Interviewer: The target is a restriction endonuclease domain-containing protein from Cytophagales.

Target sequence: MTVAVATSPKKQRKSGVPTYLIYETLNGRALYYRGYRDVKTGKKTPAEIMGSSSLQATLVATLVMFLGRVINRRKYLVVTNESGIHLDRGNNLSNDIAIFDKSSGLTLSDKYFTVPPKIAIEVDVRIEPEEFSGKESGYVYAKTERLLAFGVETVIWITTEPKKIFVATRTAPWLTQNWDASVPVLDDVVLNLAELLHEEGIEF

Starting nanobody: QLQLVESGGGLVQAGGSMRLSCAASGTISDYMTGWHRQAPGKQRELVAKIIGGMPNYDDSVKGRFTISRDNTKNTVYLQMNSLKVEDTAVYYCAAGDFISEEWDYWGQGTQVTVSS

A model of the two together, with the target as the first chain:
């Protein structure tokens, strides 16, 4: 039996870069971990660029624990650990934190999620944004637009430099706020990141 | 380096309409883009901006002005209807980073004069 070799839908992969350095595929284009060139040249190992920074890891963990205390976990599923979402051919995304409505038809398996989370929360940019004209903000815009089009209700980006929270929905103007602002997340749950970090004794 | 050039300004009677255009030298889809204005002796103020297809307006122009963007032409527009004498100003096109909310690129401006 001859298996037809499927050509890549587009030649959007970088020559000489291992495929395991791909963080996401967005709009048919492979997006690589920040610092992937140093791995390509042998200056760094994959382990040195693929792990989370202490800032990002602390924020994700603190947020997950907060959400675990305050949301209705019988209704909602909170996931982390770079949760994969397969939207379509050419769009395989990762979320730092995702909140699913359990009634959404989600299934748990050894594959990526295929239904939209209700809320996606991103903490910093993990990819090398070199191919976006706006760099990091260009990537944030493109990923947010795709997530909303897929059916995500709210996309929340938390950046550490500058310290901002960017909130996007389909129905209201997209807003950028400071970490000390009160941000609606889900139902009656409100996040004030500065207050949360202060209560946890964490300094950024 | 992104460059922005405004056109379409001029003299118009109160109650009239005018459309401003802003041509960009490169891709603008990944930026917040908008219009500011500066009347004589006043501080420059935001009139309208657009991020991800979502417009936002100053209260003084809401319902009268419409911002739009054509990403294929890299052009931002401001449709101004029901113009008032107090809308008289130099209008500037701007582009910037919507995460930091900093306006990095500015045009040279186009004069809009509304006569009674």
């Amino acid at each position: 039996m001859t298996v037809a070799v499927a050509t890549s839908p587009k030649k959007q992969r970088k020559s000489g870069v291992p495929t395991y350095l791909i963080y996401e595929t967005l709009n048919g284009r492979a997006l690589y971990y920040r610092g992937y060139r140093d791995v390509k040249t042998g200056k760094k190992t994959p382990a040195e660029i693929m792990g989370s920074s202490s800032l990002q890891a602390t924020l994700v963990a603190t947020l997950v624990m907060f959400l675990g205390r305050v949301i209705n976990r019988r209704k909602y599923l909170v996931v982390t650990n770079e949760s994969g979402i397969h939207l379509d051919r050419g769009n395989n995304l990762s979320n730092d934190i995702a909140i699913f409505d359990k009634s959404s038809g989600l299934t748990l398996s050894d594959k990526y999620f295929t239904v939209p989370p209700k809320i996606a929360i991103e903490v910093d940019v993990r990819i090398e944004p070199e191919e976006f004209s706006g760099k990091e903000s260009g990537y944030v815009y493109a990923k947010t637009e795709r997530l909303l089009a897929f059916g995500v209700e709210t996309v929340i980006w938390i950046t550490t430099e500058p310290k901002k929270i960017f909130v996007a929905t389909r129905t209201a103007p997209w807003l950028t706020q400071n970490w000390d602002a009160s941000v609606p997340v889900l139902d009656d749950v409100v996040l004030n990141l500065a207050e949360l970090l202060h209560e946890e004794g964490i300094e950024f | 380096q992104l460059q922005l050039v405004e056109s379409g300004g001029g003299l118009v009677q109160a109650g009239g309409s005018m459309r401003l255009s802003c041509a960009a030298s490169g891709t603008i889809s990944d930026y917040m883009t908008g219009w500011h204005r500066q009347a004589p002796g006043k501080q420059r103020e935001l009139v309208a901006k657009i991020i991800g297809g979502m417009p936002n307006y100053d209260d003084s122009v809401k319902g009268r002005f419409t911002i739009s963007r054509d990403n294929t032409k890299n052009t931002v527009y401001l449709q101004m209807n029901s113009l008032k004498v107090e809308d008289t100003a130099v209008y500037y096109c701007a582009a910037g980073d919507f995460i930091s909310e900093e306006w990095d690129y500015w045009g040279q401006g186009t004069q809009v004069t509304v006569s009674s």

Designer: Every structure and effect on binding here comes from computation rather than experiment.

Interviewer: Numbering sequentially along each chain, binder N56 in CDR2 grazes target P173. Is N56E a good or bad idea for binding?

Designer: Bad idea; predicted binding drops sharply. No reliable complex emerges, so I can only infer that a negative charge is unwelcome beside that proline.

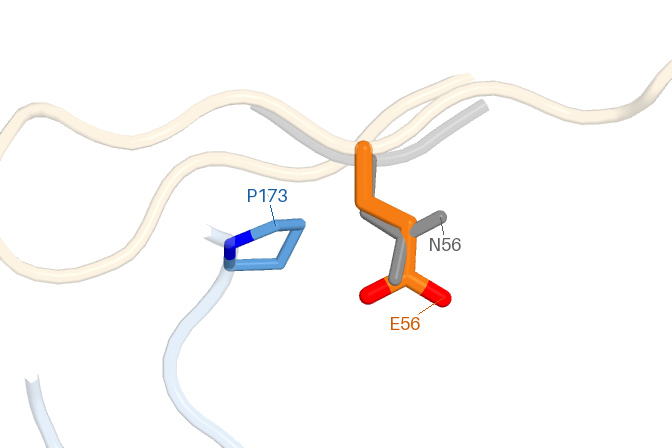
N56E beside target P173, with the old side chain gray, the new one orange and target residues blue. Here and below, any dashes link polar atoms that lie close in one sampled model; the text counts only contacts that most of the models share.

Interviewer: Binder E101 in CDR3 rests against target T176. True or false: E101N would cost some binding.

Designer: False; predicted binding rises greatly, making this the best design so far. N101 keeps that contact. In CDR1, binder D30 trades its hydrogen bond to target S133 for a salt bridge with target K135, which binder Y31 now touches and hydrogen-bonds to. Removing the charge may let the nanobody settle differently.

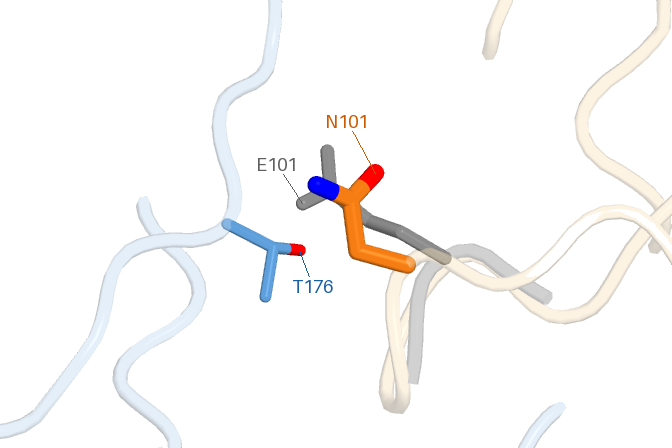
E101N beside target T176.

Interviewer: In that design, binder P55 skims target P173 and binder N56 leans on it. What does P55Q+N56I do to affinity?

Designer: It lowers predicted affinity steeply and leaves the binding geometry uncertain. Losing proline's rigidity might unsettle CDR2, but either mutation could be responsible.

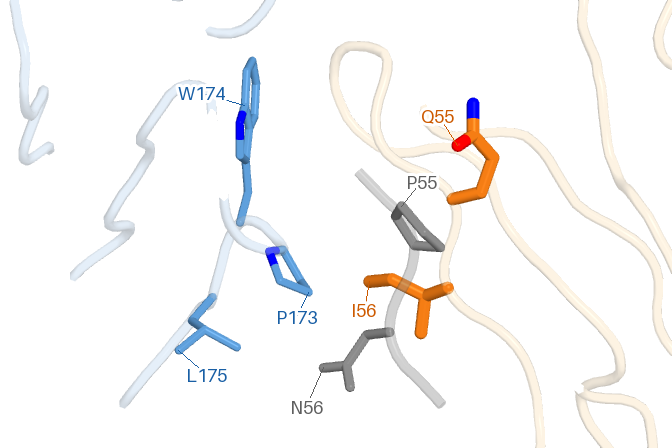
P55Q+N56I with target P173, W174 and L175.

Interviewer: Besides its salt bridge, binder D30 contacts target G138 and Y141. How is binding affected by D30K?

Designer: Hardly at all in the prediction, so D30 stays. The lysine only brushes target F132, S133, G138 and Y141, and both the salt bridge and binder Y31's hydrogen bond to target K135 disappear. Those polar links appear dispensable.

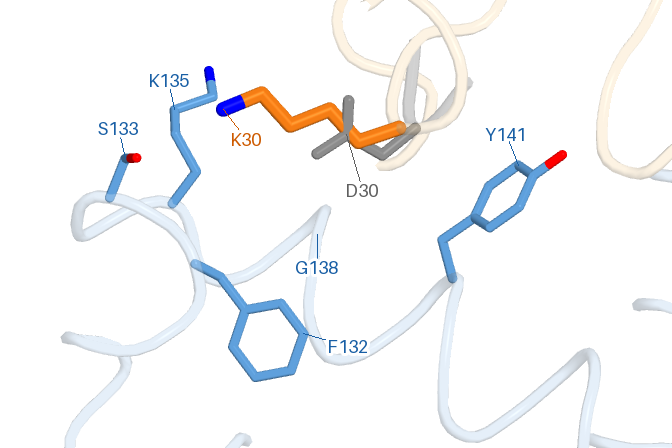
D30K with target F132, S133, K135, G138 and Y141.

Interviewer: Binder Y31 touches and hydrogen-bonds to target K135, while binder G52 lies just within reach of target Y141 and W174. What is the expected effect of Y31W+G52Q?

Designer: It is expected to diminish binding. W31 keeps the contact without the hydrogen bond. Q52 meets target Y141, E145 and W174, hydrogen-bonding to E145, and binder S29's backbone bonds to target Y141. However, binder M54 loses target R170 and W174, and binder N56 loses target P173. The added bonds may not repay that lost packing.

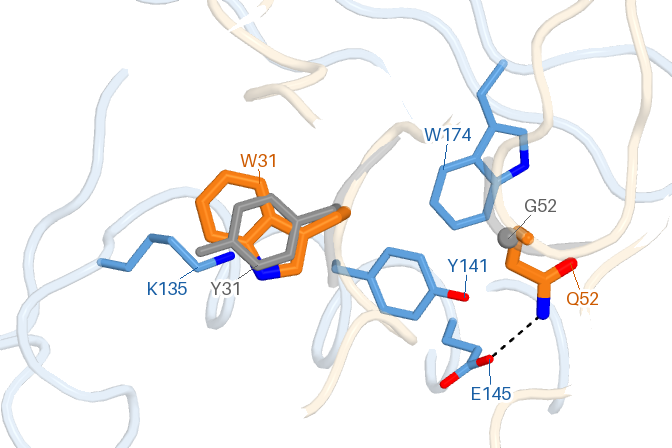
Y31W+G52Q with target K135, Y141, E145 and W174.

Interviewer: Binder D97 in CDR3 makes only glancing contact with target S137. Is D97Y a good idea?

Designer: A bad one; modelled binding falls a long way, with no dependable placement of the nanobody. So slight a contact doesn't explain that. Perhaps aspartate supports the loop's shape, or tyrosine is too bulky.

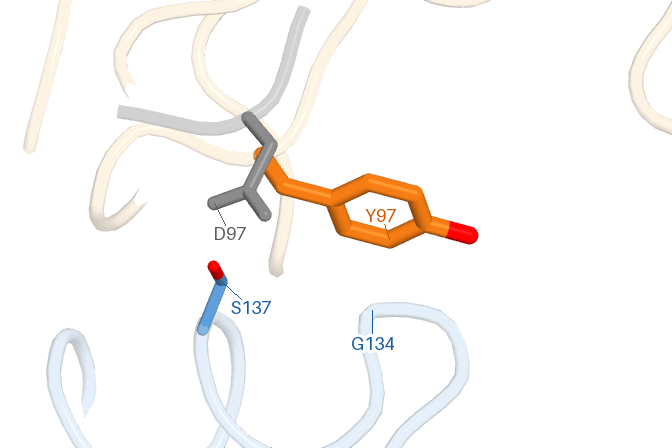
D97Y with target G134 and S137.

Interviewer: Binder I51 in CDR2 sits against target W174. Binder F98 in CDR3 nestles among target S137, V140, Y141 and F166, its backbone hydrogen-bonded to target T176. True or false: I51G+F98I would cost binding.

Designer: True, the mutant is predicted to lose binding. I98 keeps the backbone bond but loses target S137 and V140. Binder G51, G52 and M54 gain backbone hydrogen bonds to target Y141, W174 and A172 respectively, yet CDR2 gives up packing against target W174 and R170. Reduced hydrophobic contact is a likely cause, though I can't separate the two mutations.

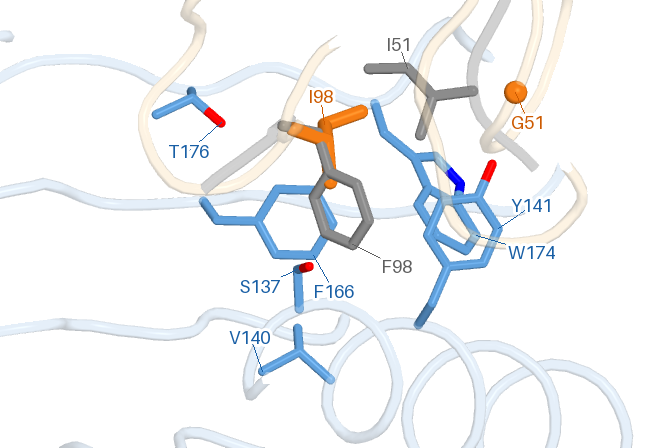
I51G+F98I with target S137, V140, Y141, F166, W174 and T176.

Interviewer: Back to binder G52, at the edge of target Y141 and W174. What does G52T do to affinity?

Designer: It lowers computed affinity severely. Threonine presses against target Y141 and hydrogen-bonds to it, and binder I51 reaches that ring too. But binder M54 again loses target R170 and W174, suggesting that a side chain at position 52 displaces the loop.

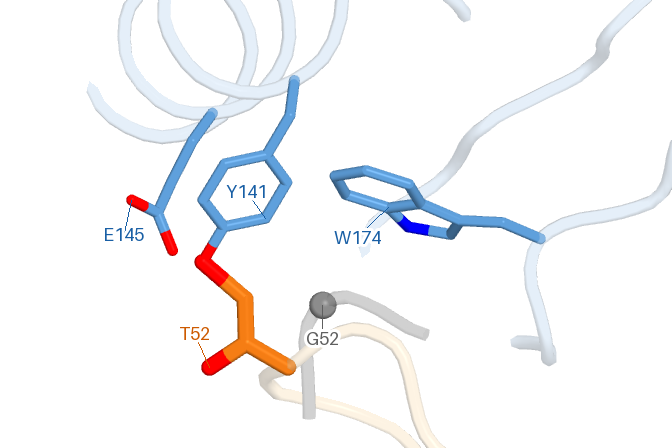
G52T with target Y141, E145 and W174.

Interviewer: How is binding affected by G52A, which adds only a methyl group near those same rings?

Designer: Very negatively, by prediction, and no trustworthy bound structure results. Every mutant replacing this glycine fares worse, so the loop may need a backbone shape or close approach that only glycine allows.

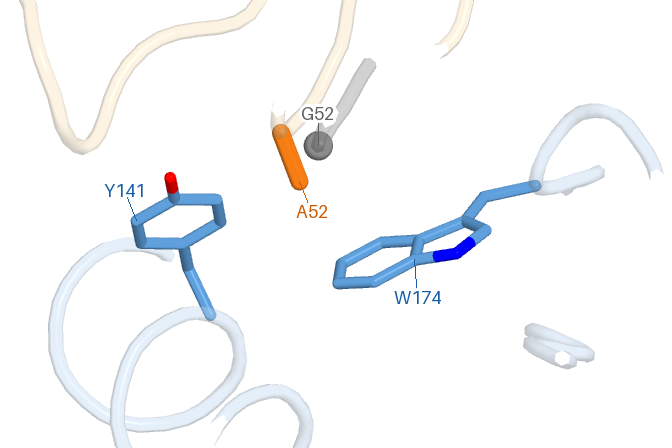
G52A with target Y141 and W174.

Interviewer: Binder I51 contacts target W174, and binder N56 contacts target P173. What effect should I expect from I51L+N56F?

Designer: Expect enhanced binding; both join E101N in the best design so far. L51 reaches target Y141 and F166 as well as W174, and F56 lies against target P173, although binder Y31 loses its packing with target K135. Leucine may fit the aromatic cluster better, and aromatic rings often stack well on proline, but neither mutation can be credited alone.

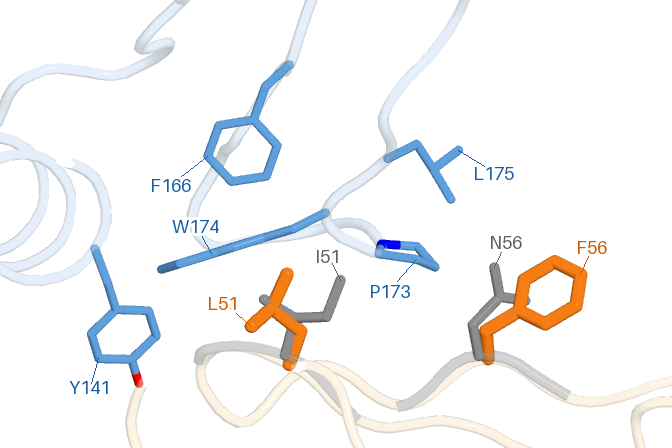
I51L+N56F with target Y141, F166, P173, W174 and L175.

Interviewer: In this design, the backbone of binder S29 in CDR1 hydrogen-bonds to target Y141. S29R: good idea or bad?

Designer: Good idea; predicted affinity rises, and this becomes the best design so far. R29 merely grazes target Y141, so the contacts don't explain the gain. Longer-range attraction to target E145 is one possibility.

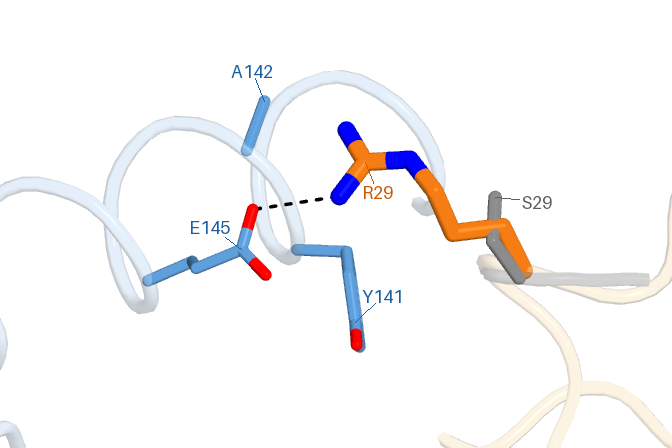
S29R with target Y141, A142 and E145.

Interviewer: Binder F98 still lies among target S137, V140, Y141 and F166. True or false: F98S would cost binding.

Designer: True, and the predicted loss is large, with no convincing arrangement of the complex. A small polar serine probably cannot fill the largely hydrophobic space between the target's helix and strand.

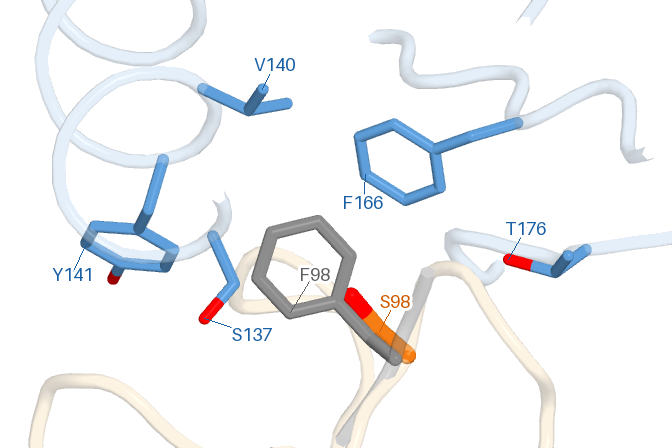
F98S laid onto the earlier design's pose, with target S137, V140, Y141, F166 and T176.

Interviewer: Its neighbour, binder I99, touches target S137, V140 and T159. What does I99L do to affinity?

Designer: Nothing meaningful; predicted affinity holds steady, and I99 stays. Leucine keeps target S137 and V140 and exchanges T159 for E136. An aliphatic side chain of equal size seems to serve equally well.

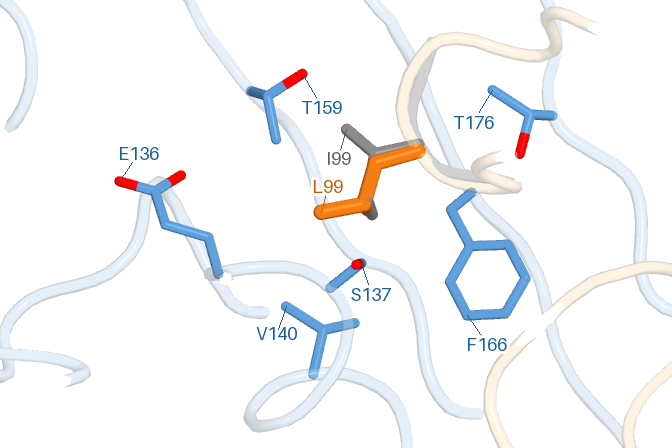
I99L with target E136, S137, V140, T159, F166 and T176.

Interviewer: Binder K49 in CDR2 lightly touches target W174 and L175, as binder D97 does target S137. How does K49E+D97N affect binding?

Designer: Negatively, by a wide predicted margin. E49 only skims target W174, and N97 target S137. Binder D30 and Y31 lose their polar links to target K135, while binder D30 and N101 gain hydrogen bonds to the backbone of target G138 and T176 respectively. D30K loses the same links harmlessly, so I suspect altered charge or loop support, from either mutation.

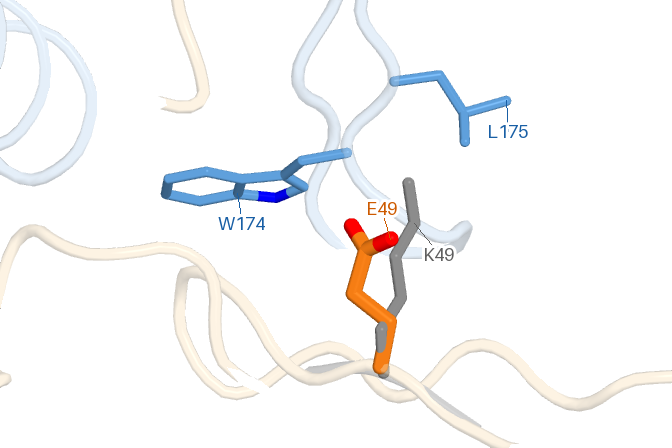
K49E with target W174 and L175.

Interviewer: Binder M54 in CDR2 lies along the target loop from R170 to W174. What is the expected effect of M54I?

Designer: No real effect on binding is expected, so M54 stays. Isoleucine covers target R170 through P173 but misses W174, while binder I99 gains target F166. The position seems to tolerate another hydrophobic shape.

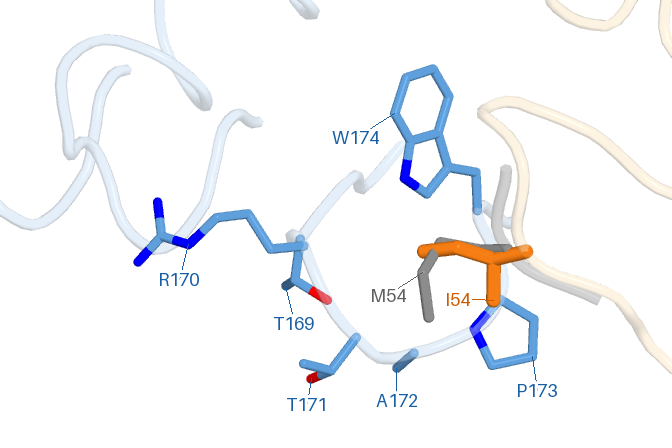
M54I with the target loop from T169 to W174.

Interviewer: And binder I99, against target S137, V140 and T159: is I99F a good or bad idea?

Designer: Bad idea; computed binding drops heavily. Phenylalanine keeps those contacts and adds target W157 and F166, so lost contact is not the explanation. Since leucine is tolerated, the larger, rigid ring may crowd the site.

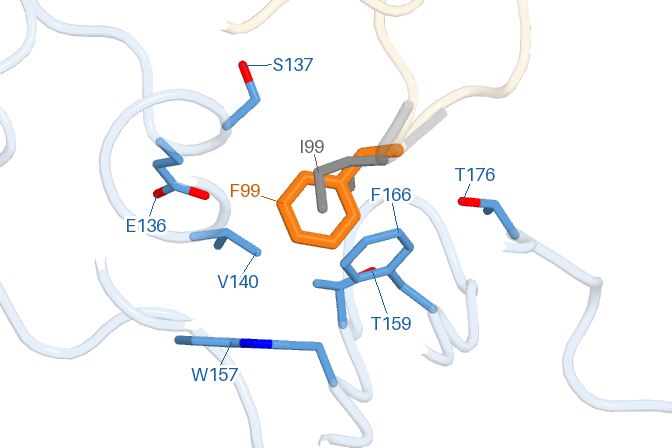
I99F with target E136, S137, V140, W157, T159, F166 and T176.

Interviewer: Which design comes out best overall?

Designer: The one carrying S29R+I51L+N56F+E101N, which has a confidently modelled interface and is predicted to bind far better than the start.

Final sequence: QLQLVESGGGLVQAGGSMRLSCAASGTIRDYMTGWHRQAPGKQRELVAKILGGMPFYDDSVKGRFTISRDNTKNTVYLQMNSLKVEDTAVYYCAAGDFISNEWDYWGQGTQVTVSS

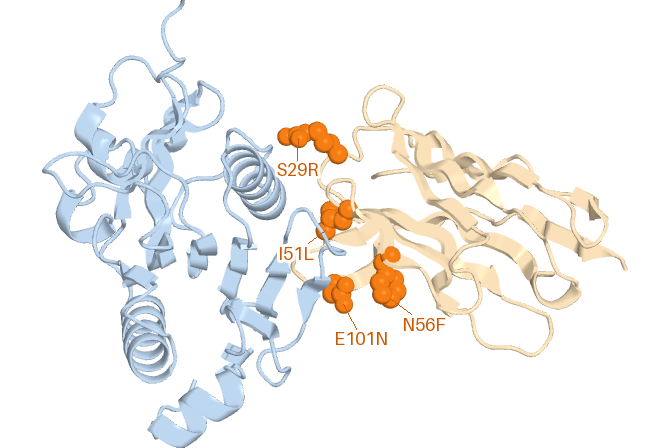
The final complex, with the target pale blue, the binder pale orange and side chains that differ from the start as orange spheres.

Interviewer: What does this target want from a binder?

Designer: The predictions favor well-fitted hydrophobic side chains on two binder loops. In CDR3, that means aromatic F98 against target V140, Y141 and F166, with isoleucine or leucine at binder position 99. In CDR2, it means methionine or isoleucine at 54 along the target loop, plus the L51 and F56 pair against the target's aromatic cluster and P173.

Around that core, they favor asparagine over glutamate at binder position 101 and arginine over serine at 29, while the salt bridge to target K135 looks optional. They favor keeping binder G52 and D97 and, less certainly, K49 and P55. They disfavor serine at 98, phenylalanine at 99, glutamate at 56, and extra hydrogen bonds that come at the expense of CDR2 packing.